# Refining a minibinder against a putative nucleotidyltransferase from Thermus thermophilus

Target sequence: MATSLDRDKEAVLRALRPYLEGTGTRLFLFGSFARGEGRQASDLDLALLSPVPLKDLMPLLREALEEAPVVRRVDLVDLAEAEPAFRERVLSEGVLWAEF

Starting binder, 82 residues: SSEKRLNEVAKRLADELIKKIEKVFGGDSEEAVKRVKKLAKSKNKKVKRAFIAQAAIARQIKDPEKFKKSVENMLKKLEALQ

Folding the sequences together gives this model.
């Protein structure tokens, strides 16, 4: 049986793939779920690292996630635009969910 | 609203890609430009979303010969999906 988080992961990937397939973008889970501290009510914290600038795509990606069958509120961060210390933390401690 | 944003992003990426096609292809750019414009306006949302991804990739290619090949491959692939 897939867990609730597993179902969320599949829904997220299905929502993002049409925009990201072939771009070389990596998707990471971070925050409470990545630390094993996630609860039913916890937000789903996601980060993208892409060799392609995502600035124009980010609003579309966020809208796709809002429309996806994910009950949790989803935060999506573009690591290329994040502070270097945060990016390093996600790359070292985050859970890689996909490479597009 | 979300369809409006999809169209706006597709148009912006198409315009930027077209500028580079005109620069890199030179006199041979007319056909590729017409095909890019058509794909960016596709009524098939799957094609339009794929166009956005592939146009973003192609724009970053600095080598002229690789850029030309990437654009031609993108056009063929996406036209086959329509």

The site on the target includes helical residues P18, Y19, L57, P59, L60, E63 and E67, and loop residues E21, G22, T23, P51, V52, P53 and D56. All structures and binding effects here come from computation, not experiment.

Each round changes the incumbent, the best design so far, and is judged against it. The first incumbent is the starting binder, which cannot be reliably placed on the target.

## Round 1: R49K and A53G

Looking at R49K and A53G, the predicted binding verdict is strongly favorable. The binder now adopts a defined pose. On its helix 3, K49 rests against target P18 and Y19, while G53 grazes Y19, T23 and L57. Losing a methyl group at 53 may let the helix sit closer, though either change could be responsible. This design becomes the incumbent.

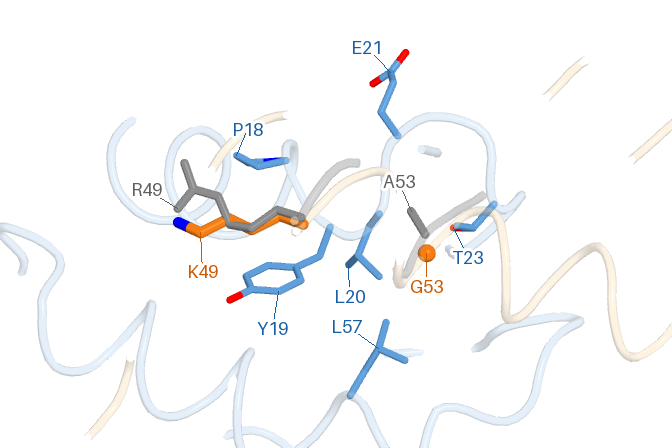
R49K and A53G near target P18, Y19, T23 and L57, with old side chains gray, new ones orange and target residues blue. These views use one predicted model apiece and draw its polar contacts as dashes; only those that persist from model to model count as bonds in the text.

## Round 2: R12H and G53M

Status of R12H and G53M: predicted affinity is greatly diminished. No reliable pose remains. Binder R12, on helix 1, had formed a salt bridge with target D56, which shorter, mostly neutral histidine is ill suited to replace. Methionine may also crowd the space at 53. The incumbent stays.

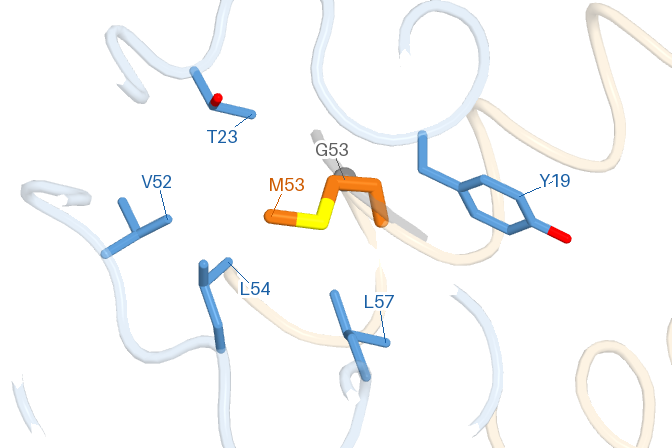
G53M beside target Y19, T23, V52 and L57.

## Round 3: K49P and R59G

The K49P and R59G substitutions are roughly neutral for predicted affinity. Proline keeps the packing on target P18 and Y19, suggesting that this contact needs no positive charge. On helix 3, G59 gives up the arginine's salt bridge to target D56, while binder A56 gains contact with target V52. Neither change is kept.

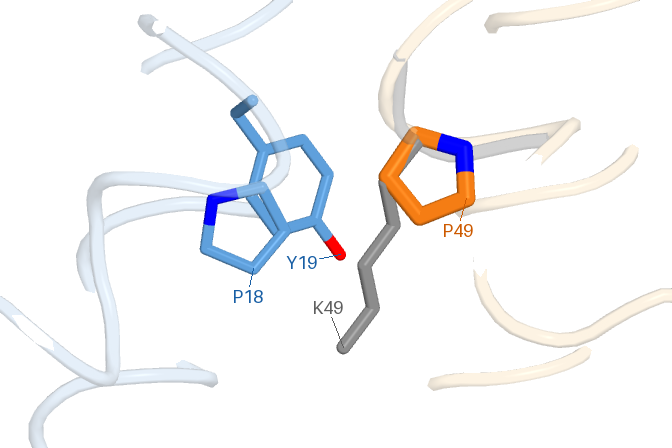
K49P beside target P18 and Y19.

## Round 4: R12K and K49F

With R12K and K49F, modelled binding weakens sharply. The binder again has no dependable placement. Lysine retains the charge at 12 but may not reach target D56 as arginine does, and phenylalanine may be too bulky against P18 and Y19. The two effects cannot be separated, and both changes are dropped.

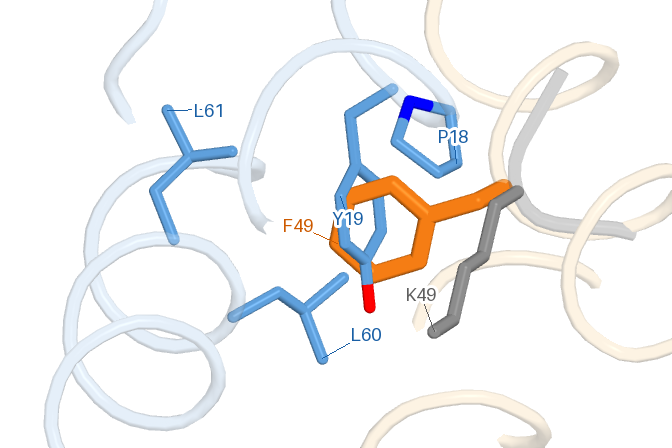
K49F near target P18 and Y19, with the variant laid onto the earlier design's pose.

## Round 5: S2Y and R59Y

The verdict on S2Y and R59Y is reduced predicted binding. At the start of helix 1, S2 had hydrogen-bonded to target E67. Tyrosine bonds to Y19 instead and lies against L60, E63, A64 and E67. Y59 loses the bridge to D56, but so did G59 without evident cost, so the contacts leave the decline unexplained. The incumbent stands.

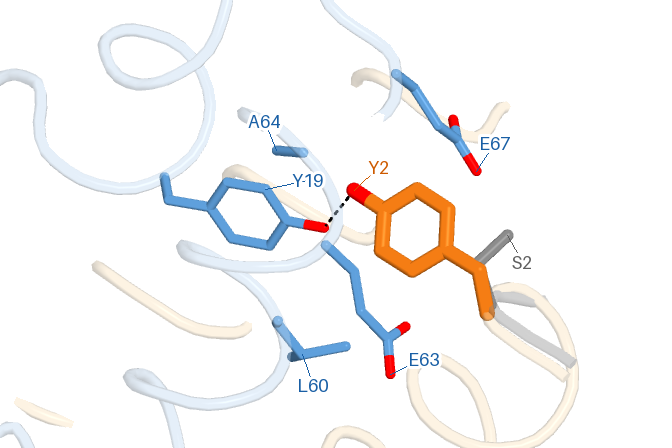
S2Y among target Y19, L60, E63, A64 and E67.

## Round 6: I52M and R59N

Looking at I52M and R59N, the computed binding verdict is neutral. Position 52, on helix 3, trades packing on target L57 for packing on Y19 and L60. N59 has no lasting target contact, while binder V9 and A56 pick up target D56 and V52, respectively. The R59 bridge again looks dispensable, or easily offset. Neither change is carried forward.

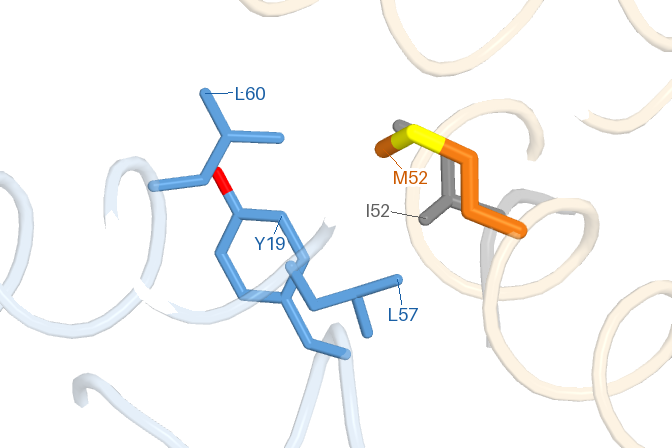
I52M beside target Y19, L57 and L60.

## Round 7: R5Y and A50F

Status of R5Y and A50F: predicted affinity is diminished. On helix 1, Y5 keeps the arginine's packing on target P59 and L60, but exchanges a salt bridge with E63 for a hydrogen bond to the D56 backbone. On helix 3, F50 retains a backbone hydrogen bond with P18 and adds packing on P18 and E21. Binder R59 also loses its bridge. Lost charge pairing may outweigh the added packing, and the incumbent remains.

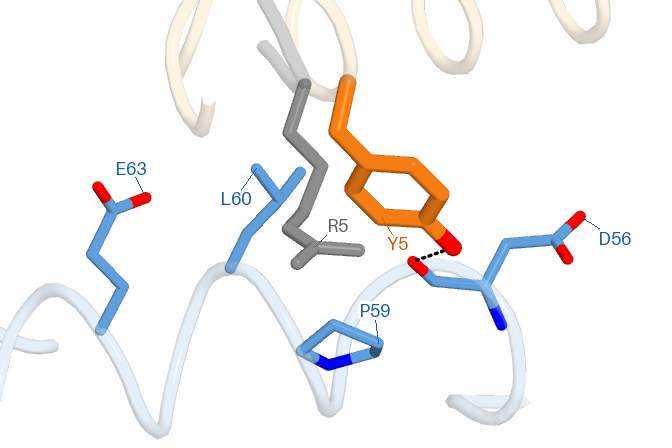
R5Y near target D56, P59, L60 and E63.

## Round 8: L6I and G53A

The L6I and G53A substitutions reduce predicted affinity. On helix 1, L6 had touched target Y19 and L60, whereas isoleucine reaches only L60. A53 grazes the same residues as glycine, but hydrogen bonds from binder A50 and Q54 to the backbones of target P18 and E21 disappear. The methyl group may push helix 3 away, although L6I could contribute. Both changes are discarded.

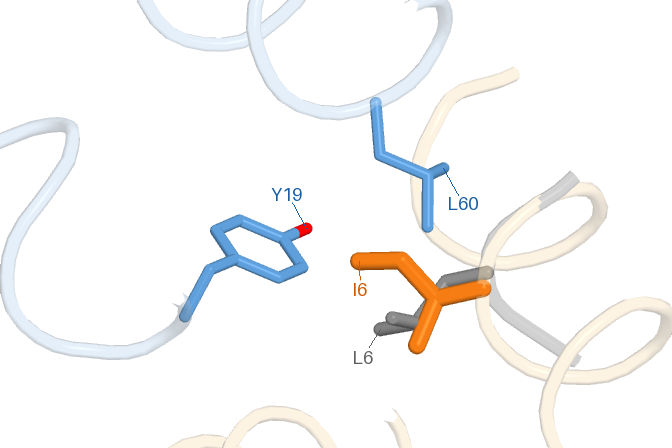
L6I beside target Y19 and L60.

## Round 9: L6M and K49T

With L6M and K49T, modelled binding weakens. M6 only brushes target Y19 and L60. T49 still packs on P18 and Y19, but the neighboring backbone bond from binder A50 to P18 is lost. As in round 8, the decline accompanies loss of that bond and looser packing at 6. The incumbent is unchanged.

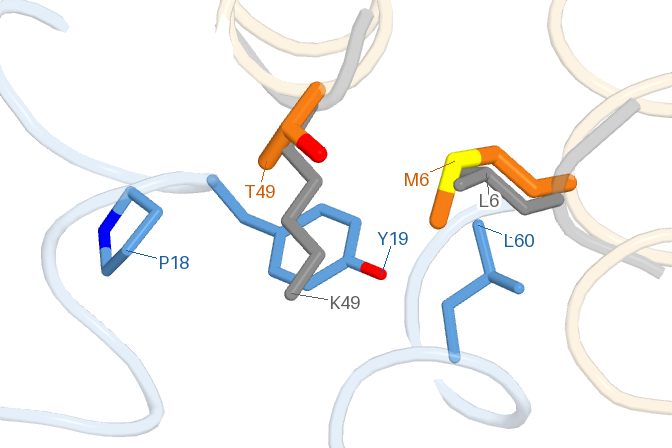
K49T and L6M near target P18, Y19 and L60.

## Round 10: A56V and Q60N

The verdict on A56V and Q60N is improved predicted binding. Both lie on helix 3. Where alanine scarcely reached target V52 and L57, valine packs against them, and N60 preserves the contact with P53. Binder I52 gains target L60, while I57 loses V52. Better filling of a hydrophobic patch is a plausible cause, though valine is not tested alone. This design becomes the incumbent.

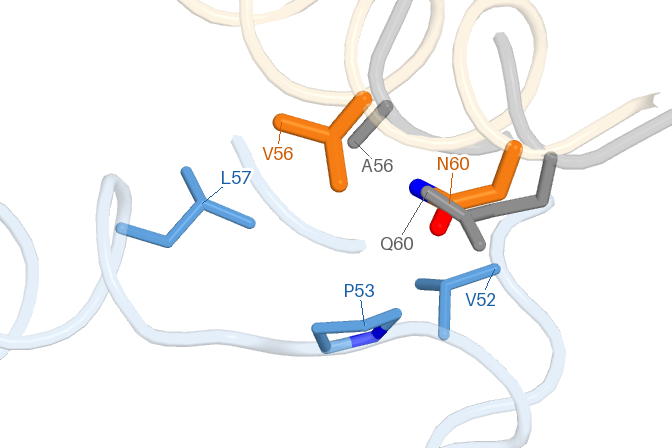
A56V and Q60N beside target V52, P53 and L57.

## Round 11: R5V and V56A

Looking at R5V and V56A, the predicted binding verdict is strongly unfavorable. V5 touches only target L60, giving up P59 and the E63 salt bridge. A56 withdraws from V52 and L57, and binder I52 loses L60. Binder E16 also comes close to target D56, bringing like charges together. Both helices appear to lose their grip, and the incumbent is retained.

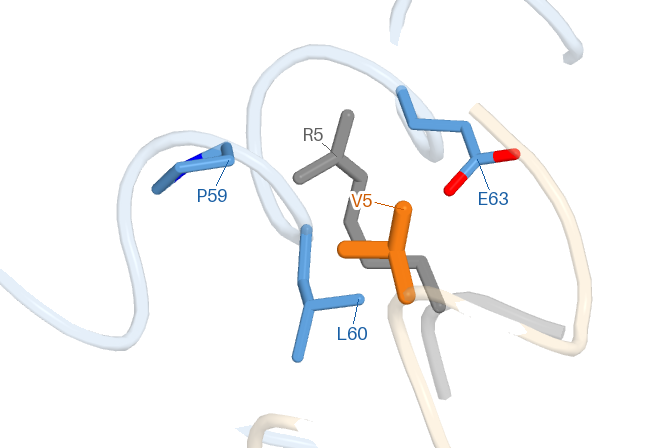
R5V near target P59, L60 and E63.

## Round 12: R5H and V9R

Status of R5H and V9R: predicted affinity is greatly diminished. H5 makes only glancing contact with target E63. On helix 1, R9 keeps valine's packing on L60 and takes over the E63 salt bridge. However, binder R12 loses its bridge to D56, and I52 loses L57 and L60, although I57 regains V52. Pairing with E63 is apparently not enough when the surrounding fit suffers. Neither change is kept.

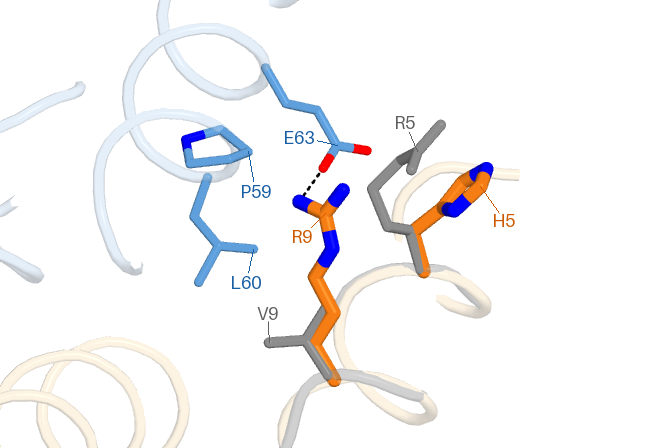
R5H and V9R near target P59, L60 and E63, with the old binder laid onto the new pose.

## Round 13: K46E and I57V

The K46E and I57V substitutions greatly enhance predicted affinity. On helix 3, K46 had no persistent contact, whereas E46 packs on target P18. The smaller V57 still rests on T23, and binder N60 gains target V52. Helix 3 may be seated more snugly, but these modest contact shifts do not fully explain so large a gain. This design becomes the incumbent.

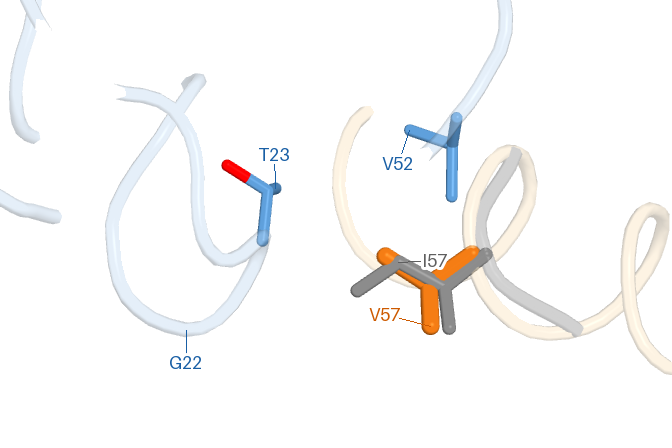
I57V beside target G22, T23 and V52.

## Round 14: S1N and L6E

With S1N and L6E, modelled binding holds roughly steady. At the binder's N-terminus, N1 brushes target E63 just as serine did. E6 keeps the packing on Y19 and adds a hydrogen bond to it, while binder I52 loses target L57. Gain and loss may cancel. The incumbent stays.

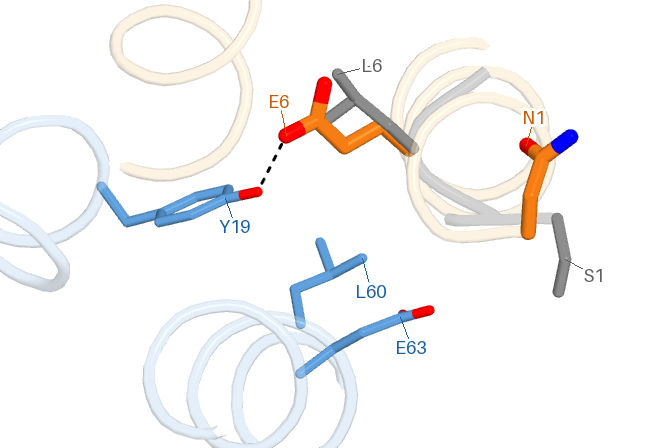
L6E and S1N near target Y19, L60 and E63.

## Round 15: V9A and Q54E

The verdict on V9A and Q54E is reduced predicted binding. A9 still touches target L60, but binder R5 loses P59 and I52 loses L57. On helix 3, E54 forfeits the hydrogen bond to the E21 backbone, plausibly because glutamate lacks glutamine's amide donor. Both changes are dropped.

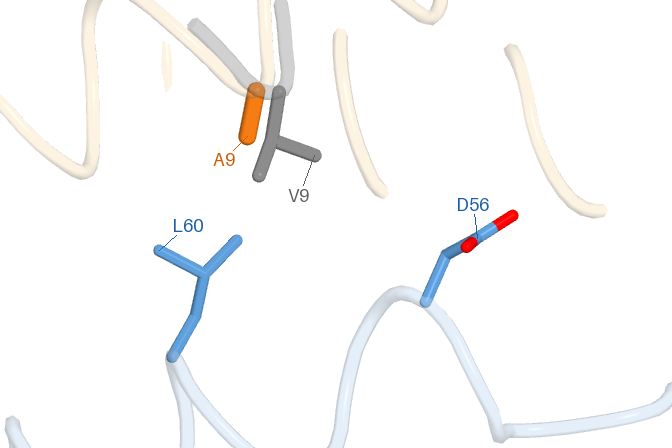
V9A near target D56 and L60.

## Round 16: R12N and G53L

Looking at R12N and G53L, the computed binding verdict is strongly unfavorable. The binder can no longer be placed with confidence. Asparagine cannot form a salt bridge with target D56, and leucine may not fit where glycine skimmed Y19 and T23. As in round 2, the cause is ambiguous. The incumbent stands.

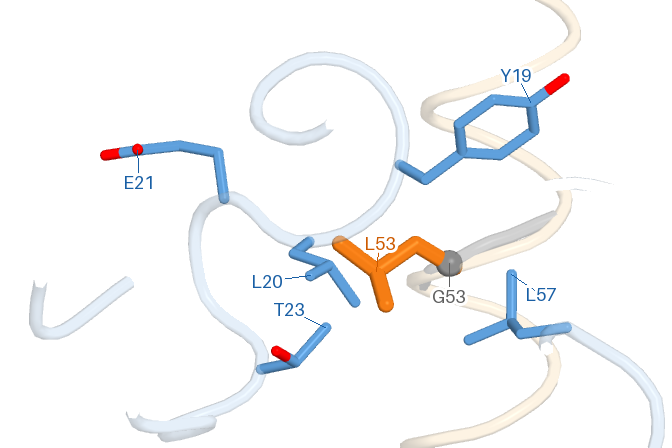
G53L near target Y19, E21, T23 and L57, with the variant laid onto the earlier design's pose.

## The resulting design

The best design comes from round 13 and carries K46E, R49K, A53G, A56V, I57V and Q60N. Its interface is confidently modelled, and its predicted binding is far better than that of the start.

Final sequence: SSEKRLNEVAKRLADELIKKIEKVFGGDSEEAVKRVKKLAKSKNKEVKKAFIGQAVVARNIKDPEKFKKSVENMLKKLEALQ

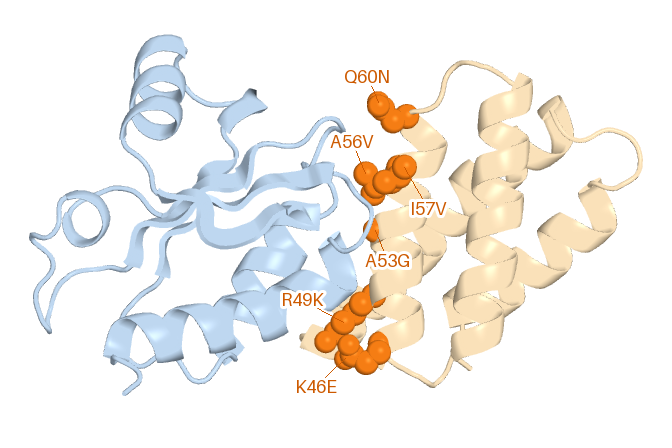
The final complex, with the target pale blue, the binder pale orange and side chains that differ from the start as orange spheres.

## What this target wants

On binder helix 1, the predictions favor arginines at 5 and 12, paired with target E63 and D56. Every variant replacing either fares worse, though always alongside another change. Valine at 9 covers target L60, and serine at 2 bonds to E67. Position 6 does best when it keeps good contact with Y19, through leucine or glutamate.

On helix 3, they favor a close fit. Glycine at 53 leaves room for A50 and Q54 to hydrogen-bond to the target backbone at P18 and E21. Hydrophobic side chains at 52, 56 and 57, especially valine at the latter two, cover target L57, L60, V52 and T23. Binder E46 and K49 rest on P18, and N60 on V52 and P53. The R59 salt bridge appears optional.

The predictions argue against enlarging position 53, placing a bulky ring at 49, removing the hydrogen-bond donor at 54, or adding contacts at the expense of the helix 1 salt bridges.